The target was mouse WD repeat-containing protein 54 (Wdr54): MFRRERSIPLRSSAAALSNNLSVLQLPARDLTHFGVVHGPSAQLLSAAPEGVPLAQRQLHVKEGAGVSPPLITQVHWCVLPFRVLLVLTSHRGIQMYESDGSVMVYWHALDSGDASSVQAMFARGIAASVHFICVGTCSGRVLVFDIPAKGPNIVLSEELAGHQTPITDIATERAQGQDGVADMVTADDSGVLCVWRSGPEFTLLTRIPGFGVPCPSVQLWQGIVAAGYGNGQVRLYDASTGALHVQISAHARTISALDLAPEVGKLLSAAEDTFVHIWKLNRNPESGSIEVEHCHGECISDTQVCGARFCDPLGSSFAVTGYDLAEILRFGTV

The starting binder was a 119-residue nanobody: EVQLLESGGGEVQPGGSLRLSCAASGFTFSSYEISWYRQAPGKQREWVSTIRSGGHTNYAESVKGRFTISRDNAKNTLYLQMSSLRAEDTAVYYCARYSDYWSFSTDHWGQGTLVTVKP

Structure prediction before any mutation:
Amino acid sequence: MFRRERSIPLRSSAAALSNNLSVLQLPARDLTHFGVVHGPSAQLLSAAPEGVPLAQRQLHVKEGAGVSPPLITQVHWCVLPFRVLLVLTSHRGIQMYESDGSVMVYWHALDSGDASSVQAMFARGIAASVHFICVGTCSGRVLVFDIPAKGPNIVLSEELAGHQTPITDIATERAQGQDGVADMVTADDSGVLCVWRSGPEFTLLTRIPGFGVPCPSVQLWQGIVAAGYGNGQVRLYDASTGALHVQISAHARTISALDLAPEVGKLLSAAEDTFVHIWKLNRNPESGSIEVEHCHGECISDTQVCGARFCDPLGSSFAVTGYDLAEILRFGTV
Amino acid sequence: EVQLLESGGGEVQPGGSLRLSCAASGFTFSSYEISWYRQAPGKQREWVSTIRSGGHTNYAESVKGRFTISRDNAKNTLYLQMSSLRAEDTAVYYCARYSDYWSFSTDHWGQGTLVTVKP
């Protein structure tokens, strides 16, 4: 079903961070952009379908006023209705760039609070929701930025309170939905999930309690919350009720990435146990129950997976980053 | 000044052929990726075909096998050879430029040329 394809070389290995692979698909141009974090820098690559890199760029963490280390946590392309921004989160704050990474259009510094503090400060978790960009913080607050159609007049418009531990990941509904409305899920280090609806103010729809295990990665598709946990479980919840429908012992170690191919309802899970699994999600049309089928398992020998993403909306190809691996691995269907 | 000027539009019967041209000036044409887009009345603009500076081409599924994009770098001209035309190909056709491999969207557009496929 899937075969190993040509890898894309990295200048340095991927850092051991959950969700350490970002993808922007440009199917009309037959291009894919990749983003991978290593310490104070993020490497951006633009590649042809055969895996040939055509362009490279690096972004660096901004010098901050506080004592926080210069470490990036995530990079992500936020696709908005009229604009695409590349967002970088770090221990120093939030940097937003034009989609090509060439011009920083916005900087939000995190307050250290106390110059003598040993408390780690960081932002983590990035998603676009309609014309908003939402970013998680180590306090459990989610910052909501109102993004104008053009120019640099970005405003912090709201802070969401639903979590008491650091945000791990944020995801927005992947299925096509109503104009001007998008649901969003946030996850934290205690395994708590919150589902929100965008609007003039974001509304908390559902809060799903944790069970003592972190939730590093989440996805939201057709009202299904897919959550990957530190104990290797994948759980599927109904977003509107919070009811647990499916619990899968999918991996032997921490899940480090989830992704979704929205046109076909395929979920990808990847973990420190060196495996990538692909699942098909469905709802039973009579009962409304969420169902899952296993489609594919891939062993990534010699490395713990730290990032994994589909490279197309149909889920016919995916890419993987691994701890201490100086290349992006690629897999495609024949 | 970057300029893109489409020409070659007109009326044609179903199954007919037409060749569109896009004359480029004000930039080093051979270094840029150029695309064709189209917009039917009352519909959103849609991508048709792309050609990279190195010659790689790509096509929308709706036109694959019927349309051929090409470029003549000596004449600074982009072409779209359309064949087996159908009523749904009726639209204003635009050429548009991407600034580099990183760009999500085009930075310059032509003014368009109308193609009408009559019943």

Residues are numbered sequentially along each chain, without an antibody numbering scheme. All structures and outcomes here are computed predictions, unverified by measurement.

The site comprised a short helical segment of the target, P27 to R29, and nearby strands and loops. Target R29 formed a salt bridge with binder E33, lay against binder Y98 and hydrogen-bonded to the CDR3 backbone at D100, Y101 and S103. In CDR2, R52, H56 and N58 made hydrogen bonds along target P27 to D30, while framework W47 rested on target A28. Binder W102 covered a broad patch including target H33, L44 to S46 and A55 to R57, and binder F104 met the hydrophobic target residues L24, L26 and V84. This nanobody was the first working design, the parent from which mutants were made.

The predicted outcome of Y98D+F104T for engagement of the target was a large loss. Both CDR3 rings, one against target R29 and one on the hydrophobic patch, gave way to small polar side chains, and no reliable bound arrangement emerged. Lost packing was a likely cause, though the blame could not be divided. The mutant was discarded.

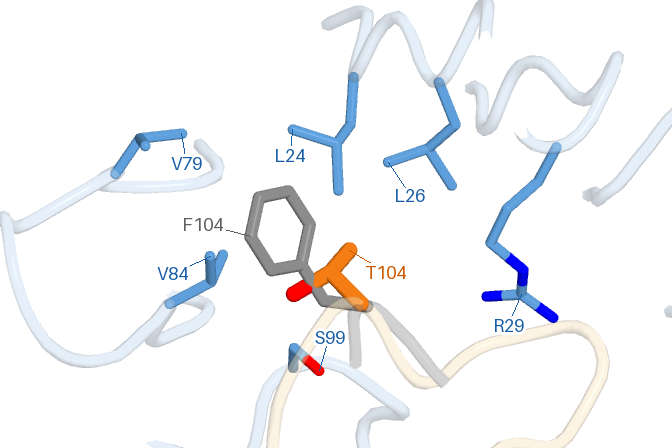
F104T near target L24, L26 and V84, with the old side chain gray, the new one orange and target residues blue. Dashes in these pictures mark polar contacts in a single prediction; the text goes by what most predictions agree on, which may be fewer bonds.

According to the structural model, N58M+D100N+W102Y greatly decreased binding. The nanobody could not be placed with confidence and the mutant was dropped. Methionine cannot reproduce the amide hydrogen bonds from N58 to the backbone of target P27 and A28, and tyrosine covers less surface than tryptophan. Either cost may have outweighed any relief from removing the charge of binder D100, which lay near the target's own D100.

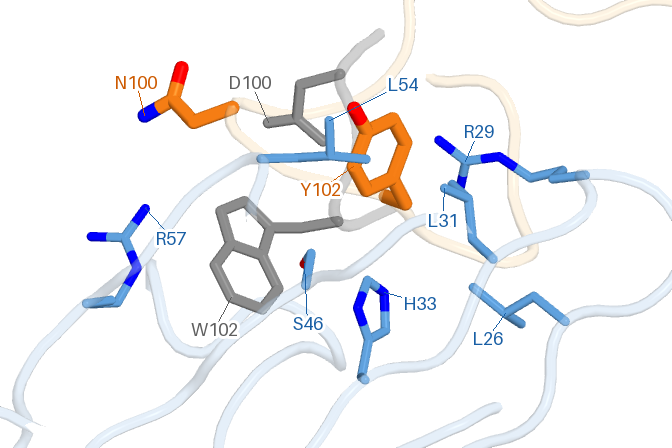
W102Y and D100N, with target R29, H33, S46 and R57.

F104M+S105E+T106M was predicted to weaken binding slightly and was not kept. M104 retained the phenylalanine's hydrophobic partners and also reached target S99, while positions 105 and 106 made no lasting contact before or after. Binder R52 gained contact with target L54 and the two D100 residues no longer lay close, but W102 lost its backbone hydrogen bond to target H33. These mixed changes pointed to no single cause.

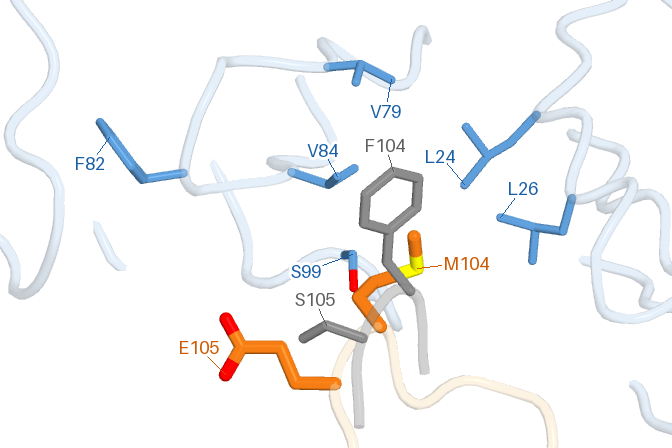
F104M and S105E, with target L24, L26, V84 and S99.

The S53R+F104L+H108Y mutant was expected to bind slightly more tightly than the working design. Leucine, a natural partner for aliphatic side chains, met target L24, L26 and V84 and added S99; positions 53 and 108 stayed clear of the target. Again the like-charge pairing and the hydrogen bond to target H33 disappeared. Methionine had made the same contacts as leucine, so these alone did not explain the gain. The mutant became the working design.

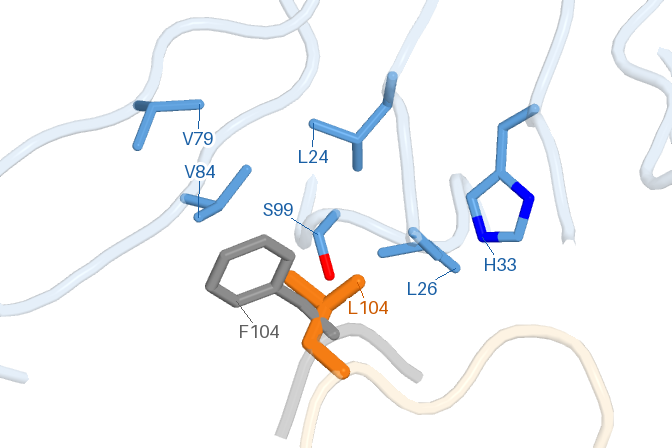
F104L among target L24, L26, V84 and S99.

Judged against the working design, the Y98Q mutant's modelled hold on the target was far looser. Y98 had lain against target R29, and with glutamine no dependable complex was found. This lone substitution showed the tyrosine's importance, probably because an aromatic face supports arginine in a way that a flexible amide, or the earlier aspartate, cannot. Y98 was retained.

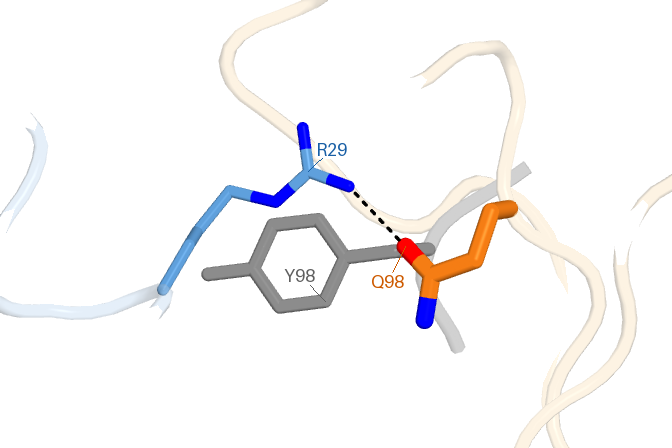
Y98Q beside target R29.

For T50H+S105E+T106M, the prediction was a gain of affinity. In CDR2, T50 had only grazed target A28, whereas the larger histidine lay against target R29. Binder R52 also gained a salt bridge to target E50. Positions 105 and 106 still made no lasting contact, so added packing around the arginine was the likeliest explanation, although T50H was not tested alone. All three substitutions were carried forward.

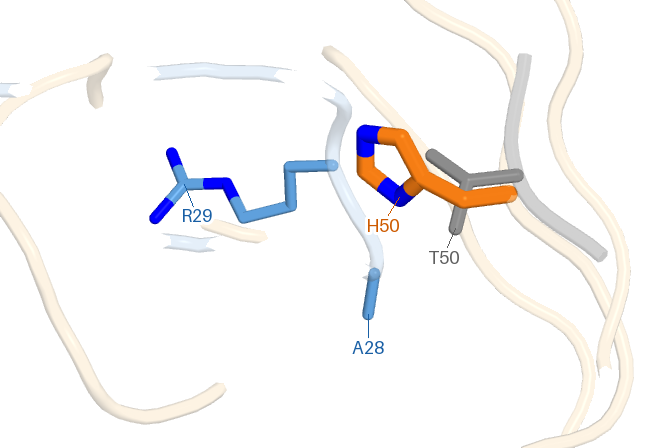
T50H beside target A28 and R29.

The computed outcome of R53S+Y108V was essentially no change in engagement. Neither position held a steady contact with the target in either form, which probably explained why such different side chains were tolerated. The working design kept R53 and Y108.

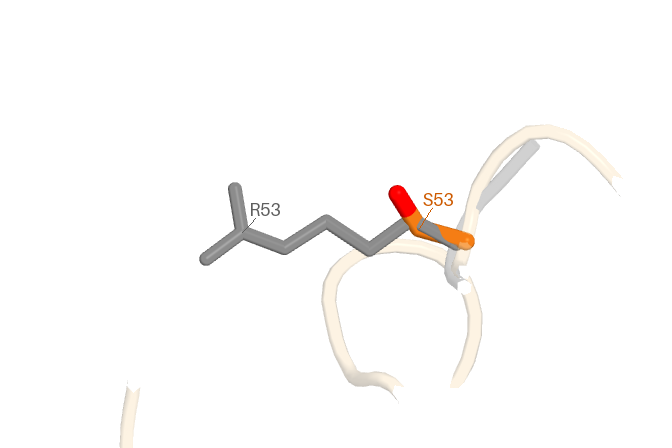
R53S, with no target residue near enough to be drawn.

According to the model, I34M+S103A left binding about the same. Position 34 in CDR1 remained out of contact. Position 103 bonded to target R29 through its backbone, so alanine preserved the interaction without a hydroxyl. Binder H56 lost its hydrogen bond to target D30 at no evident net cost. Neither substitution was adopted.

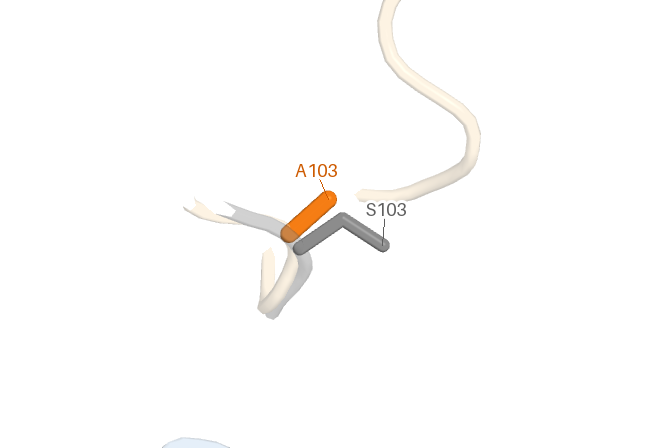
S103A, with no target residue close enough to appear.

R53S+G54S slightly strengthened predicted binding. Position 53 remained out of contact, but S54 brushed target E50, which glycine had not, and binder H56 now also leaned on that glutamate. A somewhat closer fit of CDR2 against this target loop may have accounted for the gain. Both substitutions entered the working design.

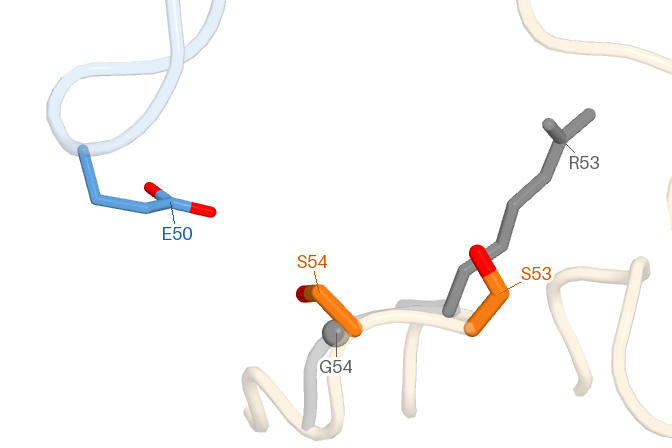
G54S and R53S near target E50.

The H50Q+S54G+Y108H mutant was expected to bind far less tightly than the working design and was set aside. Glutamine still lay against target R29, G54 gave up the light touch on target E50, and position 108 remained out of contact. Elsewhere, binder N58 lost its hydrogen bond to the backbone of target A28, and L104 lost contact with target L24, suggesting that the nanobody sat differently on the site.

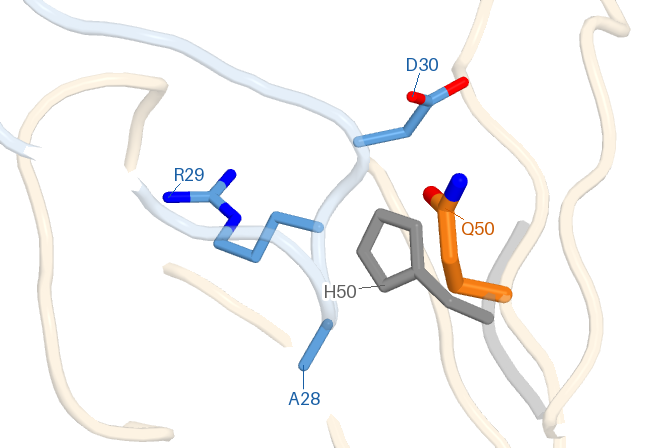
H50Q with target A28, R29 and D30.

With E33Q+N58F, the modelled hold on the target was far looser, and no trustworthy placement was obtained. E33Q removed the charge that paired with target R29, while N58F put a bulky ring where an amide had bonded to the backbone of target P27 and A28. Either could have been responsible, and the working design stood.

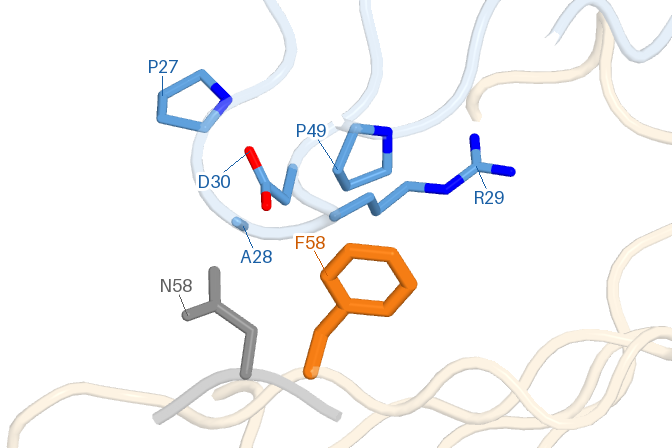
N58F with target P27, A28, R29 and D30.

For S54G+Y108H, the prediction was a slight loss of affinity. The glancing contact of S54 with target E50 vanished, a plausible small cost, while position 108 had no steady contact either way. The pair was not kept, but it served as a control: the same substitutions with H50Q had fared far worse, which assigned most of that loss to the glutamine.

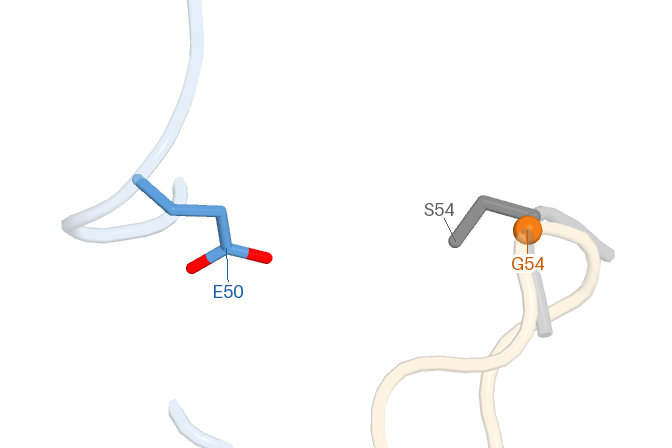
S54G near target E50.

The predicted outcome of S103W was a large loss of engagement, with no credible bound structure. Serine and alanine had both allowed the backbone here to hydrogen-bond to target R29. Tryptophan probably could not fit without displacing the CDR3 loop from that arginine, and S103 was retained.

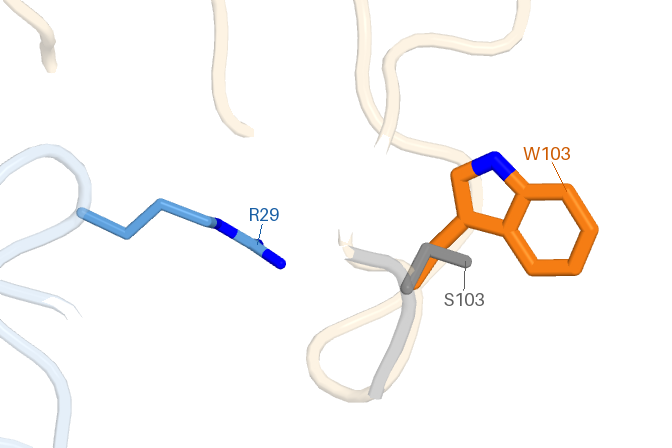
S103W beside target R29.

According to the model, H50Y+S54G+Y108H greatly decreased binding. As before, G54 lost the touch on target E50 and position 108 made no contact, but that pair alone had cost little, implicating the tyrosine. Whereas histidine had lain against target R29, Y50 contacted and hydrogen-bonded to target D30. Binder N58 also gained a bond to D30, and R52 reached target L31. In exchange, W47 left target A28, H56 lost its bond to target D30, and N58 lost its bond to the backbone of target P27. The longer ring seemingly made new contacts by disturbing better ones, and the mutant was rejected.

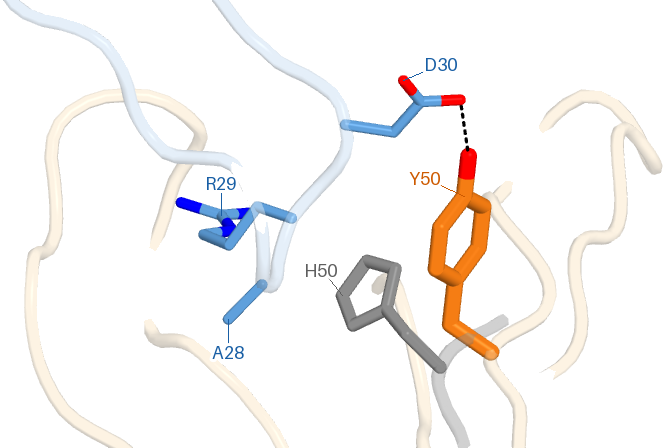
H50Y with target A28, R29 and D30.

The best design overall carried T50H+G54S+F104L+S105E+T106M+H108Y. It had a confidently modelled interface and was predicted to bind far better than the starting nanobody.

Its sequence was: EVQLLESGGGEVQPGGSLRLSCAASGFTFSSYEISWYRQAPGKQREWVSHIRSSGHTNYAESVKGRFTISRDNAKNTLYLQMSSLRAEDTAVYYCARYSDYWSLEMDYWGQGTLVTVKP

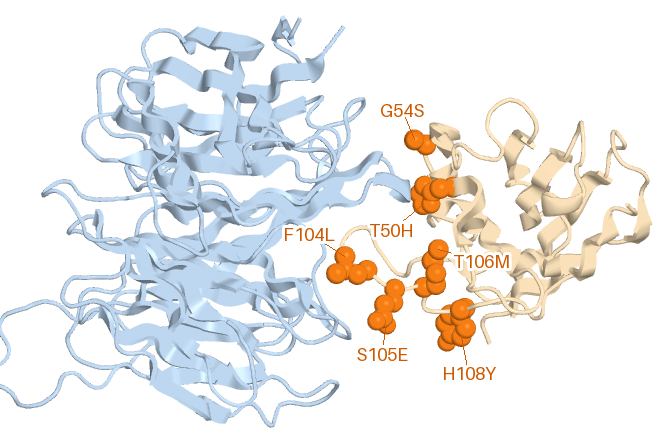
The final complex, with the target pale blue, the binder pale orange and side chains that differ from the start as orange spheres.

In sum, the predictions favored a binder that surrounded target R29 with an acidic side chain at 33, tyrosine at 98, histidine at 50 and the CDR3 backbone, with a small residue at 103. Around this center, the favored designs kept W47 on target A28, the N58 amide on the target backbone, the large ring of W102 on its broad patch, and a hydrophobic residue such as leucine at 104 against target L24, L26 and V84. Binder R52 and H56 supplied polar partners near target D30 and E50, perhaps helped by serine at 54, while positions 53 and 108 tolerated variety. The predictions argued most clearly against glutamine at 98, glutamine or tyrosine at 50 and bulk at 103. On the weaker evidence of combined substitutions, they also disfavored neutralizing E33, making position 58 hydrophobic, shrinking W102 or placing a small polar residue at 104.